Fitting a minibinder to a GST C-terminal domain-containing protein

How can a small protein grip a helical surface where nonpolar side chains lie among polar and charged ones? Covering the first kind is favorable, but the others give up water at a cost unless they find new partners. Here a 74-residue minibinder faces such a site on a GST C-terminal domain-containing protein from Deuterostomia. All structures and binding outcomes below are computed, not measured.

Target sequence: MAEQRNEIRSLACFFNAGNVKVNINSETKLPCMQCNGTSVSGLMSICTYLATTAGKAELVGKDAKSRALVGQWLEYRVTEVDRCHGEKDDINVFKELNSYLSTRTYFVGQQFSLADLLLYYGLHTKVNGLTYEEKEKYLHLSRWFDHVQRLQNTRQHLTEVTFSLNRLYAGYIPH

Starting binder: MYSEKGVEILREYVEIALEINGKSARRAFEEGRDDYIVRRYLNNEEVREELKKYLSKEQIIKLAKELVFSEEFQ

Here is the predicted structure of the unmutated complex.
Amino acid sequence: MAEQRNEIRSLACFFNAGNVKVNINSETKLPCMQCNGTSVSGLMSICTYLATTAGKAELVGKDAKSRALVGQWLEYRVTEVDRCHGEKDDINVFKELNSYLSTRTYFVGQQFSLADLLLYYGLHTKVNGLTYEEKEKYLHLSRWFDHVQRLQNTRQHLTEVTFSLNRLYAGYIPH
Amino acid sequence: MYSEKGVEILREYVEIALEINGKSARRAFEEGRDDYIVRRYLNNEEVREELKKYLSKEQIIKLAKELVFSEEFQ
Repeated sequence: MAEQRNEIRSLACFFNAGNVKVNINSETKLPCMQCNGTSVSGLMSICTYLATTAGKAELVGKDAKSRALVGQWLEYRVTEVDRCHGEKDDINVFKELNSYLSTRTYFVGQQFSLADLLLYYGLHTKVNGLTYEEKEKYLHLSRWFDHVQRLQNTRQHLTEVTFSLNRLYAGYIPH
Repeated sequence: MYSEKGVEILREYVEIALEINGKSARRAFEEGRDDYIVRRYLNNEEVREELKKYLSKEQIIKLAKELVFSEEFQ
């Protein structure tokens, strides 16, 4: 799909990779990225390759536990985020993630990781579609989303999502 | 009788999976998708390959199901 290919290109840009060629295998439905004569298949494998090549392997997890946590959030994205087909499913995702983030700055550990980046990309259309009232209702999710989109090189070509009708109160929460 | 080491490793990663994807894991087991769950919800290839040193695929599925529905993780 064009959206999945655009996401892989955004990931490549985030990790400062050169030109990459991206195709979706019609039988497996998996993305395949060609970079420097190497072919890598599957989103997690692609992210691992890009992160390792950029010297940022810690973003996919420094130890086995962190890598398992990142992997579980990718699974959540595939099963709960990407396969949502209606307002009810979206509401469940928003409620669950908002609750999870109520005591956390990032999805894995105390630092930005691939889990944050992949969930940001997967949620962008859904969060952009929320009203300001809904964004205030999901306060922790909104704080997290706004934070991630303002980090260096994460947003790329994506529309900046606004979190306030009044620019004087634009989503800032002093904590 | 399960390998004590295998049980220790499996319990740790079941806890991680249930923290994030417990609803999906329980739903899949209830729907009889046991084999698929081991691949998807314990979903780290390095963890699966490590577990296979100590537990058979059948033991992993059986024990994971027992842990998922235990009171500890309800």

Each step alters the parent, meaning the best design so far.

What follows from changing the binder's I to N at position 16 and Y to K at position 41? I16, in helix 1, rests against target K65, A68 and L69, while Y41, in helix 2, grazes target Q72. The result is a large predicted loss, with no reliable bound structure. Lost nonpolar packing at 16 is a plausible cause, though the two changes cannot be separated.

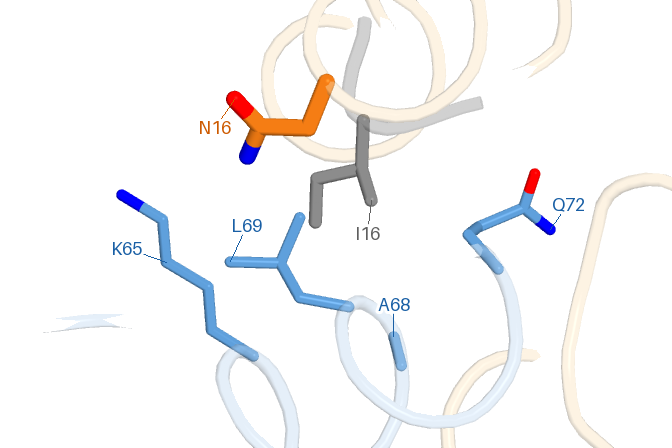
I to N at position 16, with the old side chain gray, the new one orange, and target K65, A68, L69 and Q72 blue. The close-ups each come from a single predicted structure, whose polar contacts are dashed; only those that persist from model to model count as bonds in the text.

What does Y to S at position 13 do, where the helix 1 tyrosine lies against target A68? Predicted affinity is far lower, and the binder's placement becomes uncertain. Serine is probably too small to replace the ring's packing.

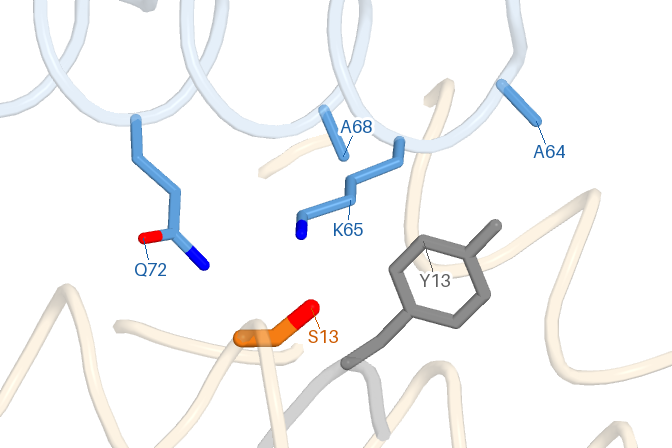
Y to S at position 13, near target A64, K65 and A68.

How does the binder respond to N to I at position 21 with L to H at position 42? N21, in helix 1, hydrogen-bonds to the backbone and side chain of target Q72 and touches Y76; the binder's loop residue L42 has no lasting target contact. The variant is predicted to bind far worse, and no dependable complex emerges. Isoleucine's inability to make those hydrogen bonds may be responsible, but the histidine could contribute.

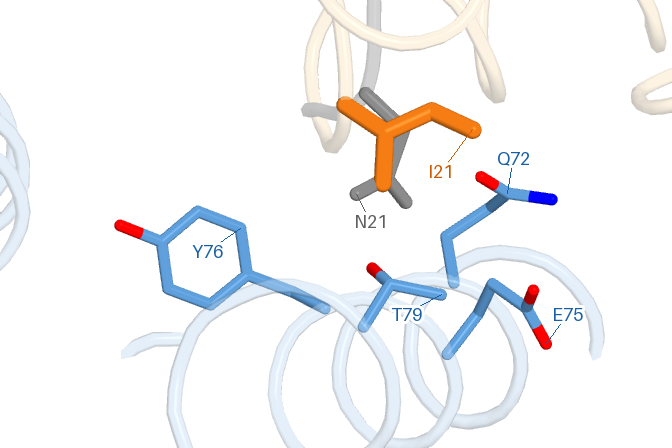
N to I at position 21, overlaid on the earlier pose beside target Q72 and Y76.

What about A to V at position 17 with I to V at position 20? Both lie in helix 1, where A17 meets target Q72 and I20 meets target Q72, W73 and Y76. This step brings a predicted gain and supplies the new parent. V17 keeps Q72, V20 keeps Q72 and W73, and binder E19 adds packing and a hydrogen bond with target Y100. Redistributing bulk may seat the helix better, though neither change earns the credit alone.

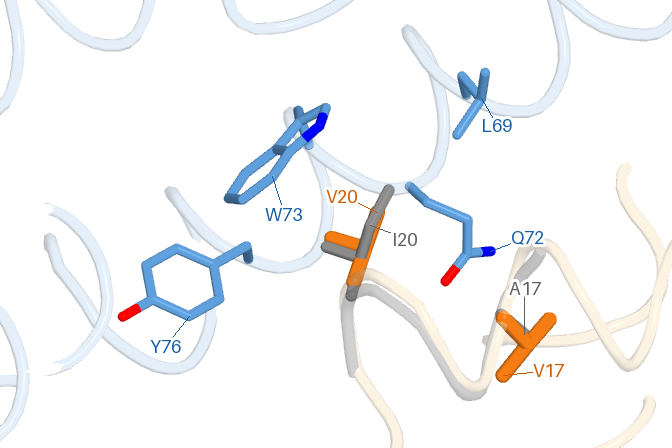
A to V at position 17 and I to V at position 20, with target L69, Q72, W73 and Y76.

How does I to P at position 16 fare, given isoleucine's contact with target K65, A68 and L69? The predicted loss is large, leaving no trustworthy pose. Proline likely disturbs the helix and, like asparagine, fails to cover this patch.

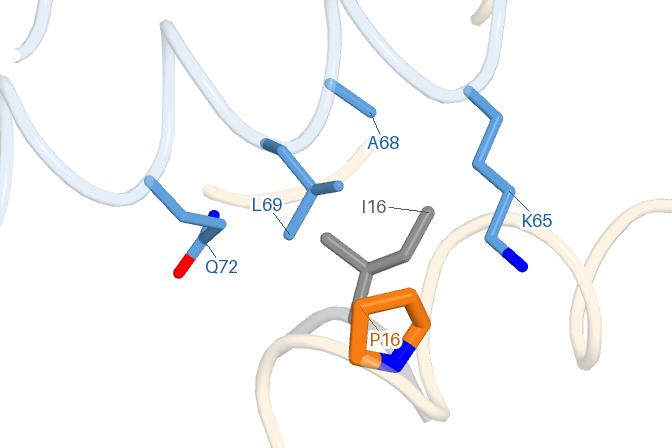
I to P at position 16, superimposed on the earlier pose near target K65, A68 and L69.

What comes of E to I at position 19? This helix 1 glutamate packs against and hydrogen-bonds to target Y100, and forms a salt bridge with R104. Predicted affinity is much lower. I19 touches target L69 instead, while binder Y13 loses target A68 and binder N21 loses target Y76 and the Q72 backbone. The new nonpolar contact apparently cannot replace the polar anchoring, even with binder R40 now reaching target T79.

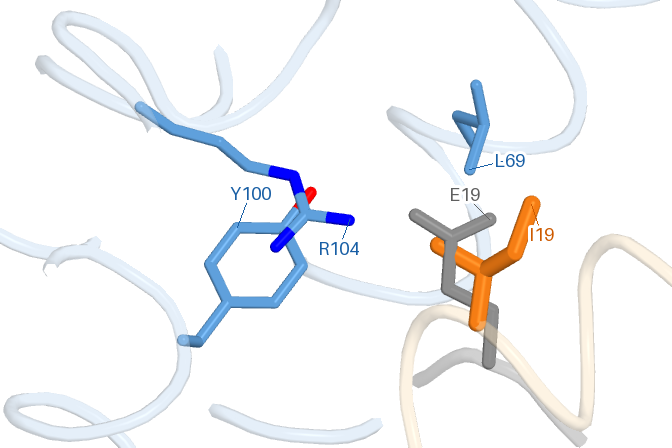
E to I at position 19, with target L69, Y100 and R104.

What happens with N to Y at position 21, where the amide bonds to target Q72 and leans on Y76? The design is predicted to bind much worse and cannot be placed with confidence. The ring probably cannot reproduce the compact amide's hydrogen-bond geometry.

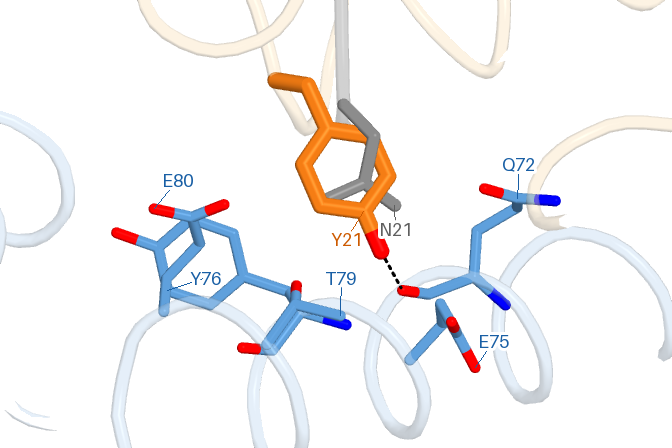
N to Y at position 21, among target Q72, E75, Y76 and T79.

And V to P at position 17, where valine sits against target Q72? A large predicted loss follows, with the bound arrangement unresolved. Alanine and valine both fit here, so the likely trouble is proline's missing backbone NH, which interrupts helical hydrogen bonding.

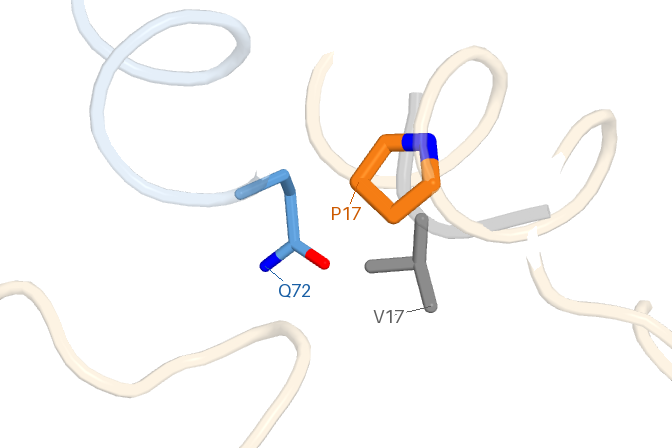
V to P at position 17, laid over the earlier pose beside target Q72.

What is the effect of E to R at position 46? This helix 3 glutamate lies against target R67 in a salt bridge. Predicted affinity is far lower, and no convincing complex appears. The reversal presumably turns attraction into repulsion.

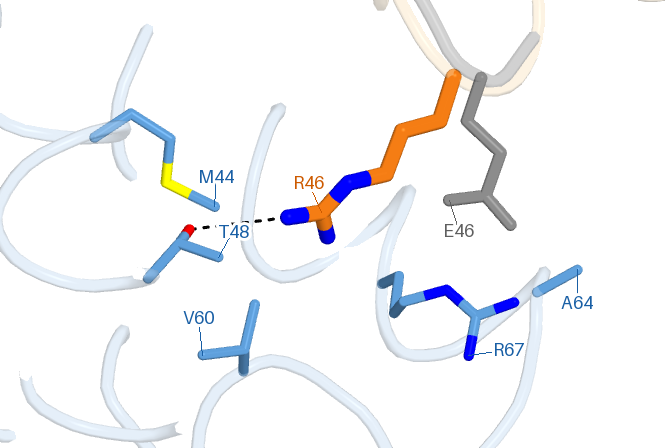
E to R at position 46, near target A64 and R67.

Where does Q to E at position 59 lead, starting from a helix 4 glutamine with no persistent target contact? The variant is predicted to bind far better and becomes the parent. E59 makes no such contact either, so the interface contacts do not explain the gain. An effect on the binder's fold or overall charge is possible.

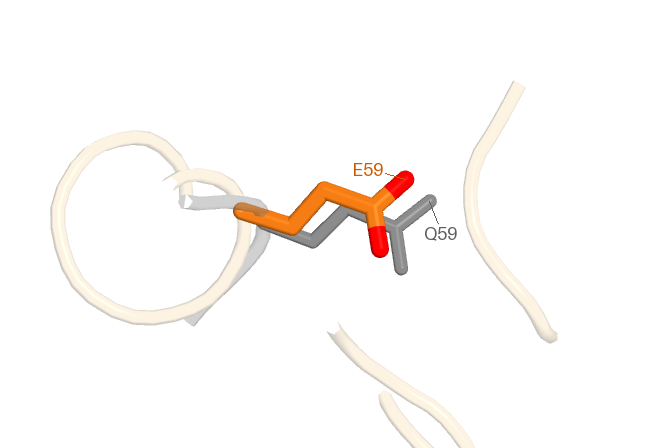
Q to E at position 59, with no target residue close enough to draw.

What about V to A at position 38 with K to E at position 62? These residues, in helices 2 and 4, have no regular partner on the target. Together the changes give a large predicted loss. Neither new residue engages the target, but binder N21 loses its hydrogen bonds to target Q72 and binder E19 its packing on target Y100, while binder R40 gains bonds to Q72 and V20 regains target Y76. Either change might shift the helices indirectly.

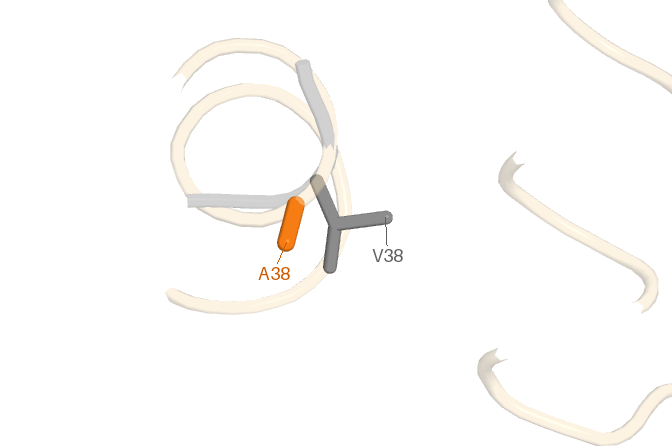
V to A at position 38, with no target residue nearby.

Does E to Q at position 12 matter, when this helix 1 glutamate has no stable hold on the target? Predicted affinity is about the same, and the parent stays. Glutamine finds no steady partner either, suggesting the charge is dispensable.

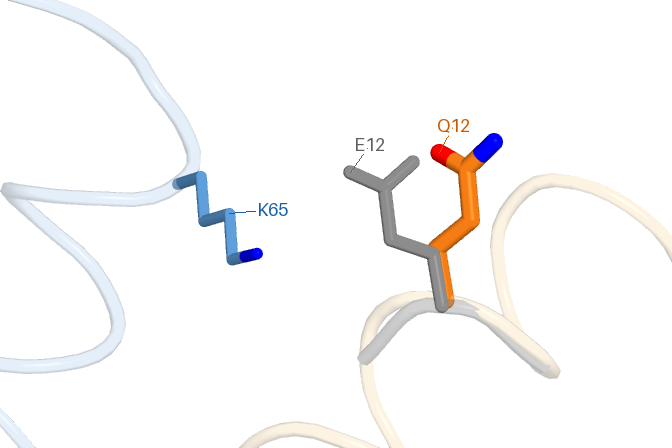
E to Q at position 12, with target K65.

How does Y to L at position 36 turn out, where the helix 2 ring just brushes target T79? Predicted binding is essentially unchanged, so the parent is kept. Leucine loses that faint contact, which probably contributes little.

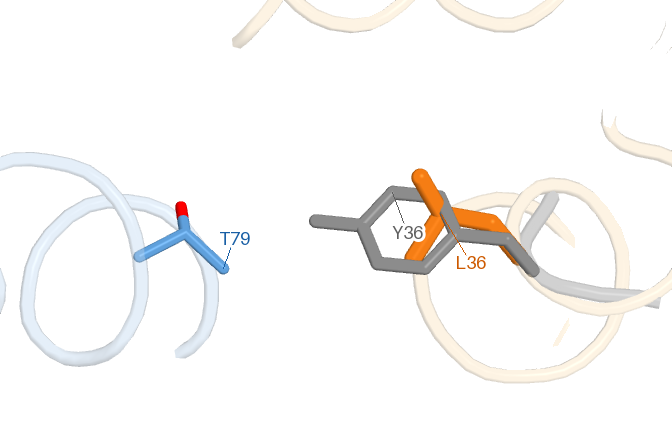
Y to L at position 36, with target T79.

What results from S to N at position 3 with A to V at position 25? Neither the loop serine nor the helix 1 alanine consistently touches the target. Predicted affinity is higher, and both changes are carried forward. The new residues also stay off the interface, but binder Y41 gains a hydrogen bond to target T79. That may reflect a helpful adjustment caused by either change or both.

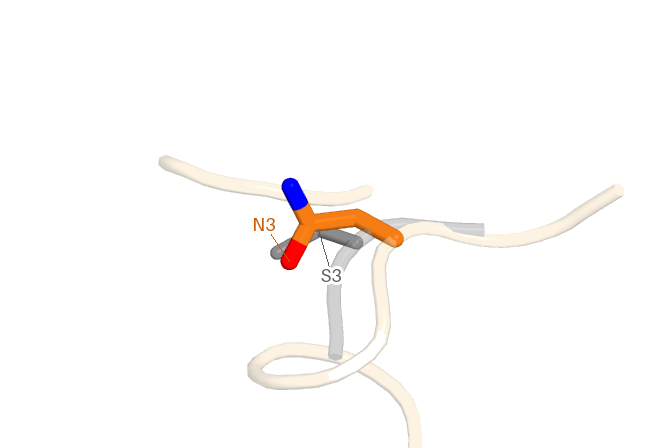
S to N at position 3, with no target residue in range.

What does R to I at position 40 bring? This helix 2 arginine touches target E75 and T79 and forms a salt bridge with E75, but sits near the like-charged target R83. The predicted loss is large, with no credible pose. The salt bridge and long reach seem to outweigh any repulsion.

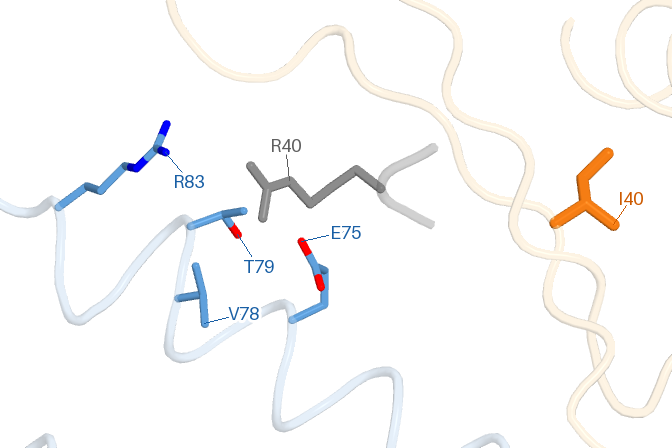
R to I at position 40, overlaid on the earlier pose with target E75, T79 and R83.

How does N to F at position 21 compare, replacing the amide that bonds to target Q72 and touches Y76? It is predicted to bind far worse. F21 lies against target E75 and Y76 without the Q72 bonds, and binder K23, S24 and Y41 lose their contacts with target E96, E80 and E75, respectively. As the isoleucine and tyrosine variants also suggest, bulk seems a poor substitute for these hydrogen bonds.

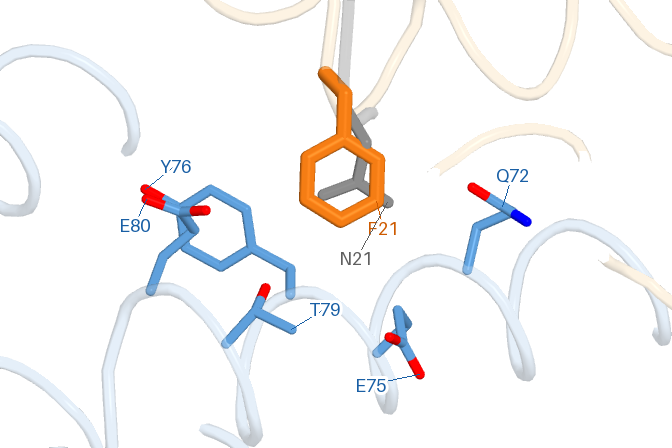
N to F at position 21, among target Q72, E75, Y76 and E80.

The best design overall carries S to N at position 3, A to V at positions 17 and 25, I to V at position 20 and Q to E at position 59. It has a confidently modelled interface and is predicted to bind far better than the start.

Final binder: MYNEKGVEILREYVEIVLEVNGKSVRRAFEEGRDDYIVRRYLNNEEVREELKKYLSKEEIIKLAKELVFSEEFQ

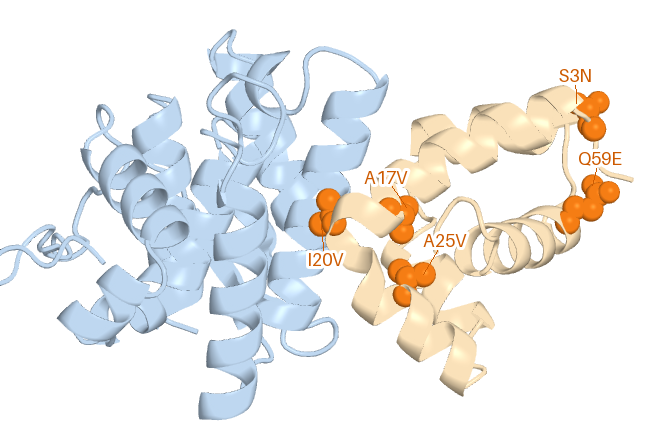
The final complex, with the target pale blue, the binder pale orange and side chains that differ from the start as orange spheres.

The predictions favor a binder whose first helix lays Y13 and I16 over the target patch around A68, with compact valines at 17 and 20 against target Q72 and W73. They also favor matched polar partners: a small amide at 21 for target Q72, glutamate at 19 for target Y100 and R104, arginine at 40 for target E75, and glutamate at 46 for target R67. Away from the interface, they favor binder E59 and the pairing of N3 with V25, for uncertain reasons. They argue against proline in the contact helix, small or polar replacements at 13 and 16, charge reversal at 46, and trading the polar anchors for hydrophobic bulk.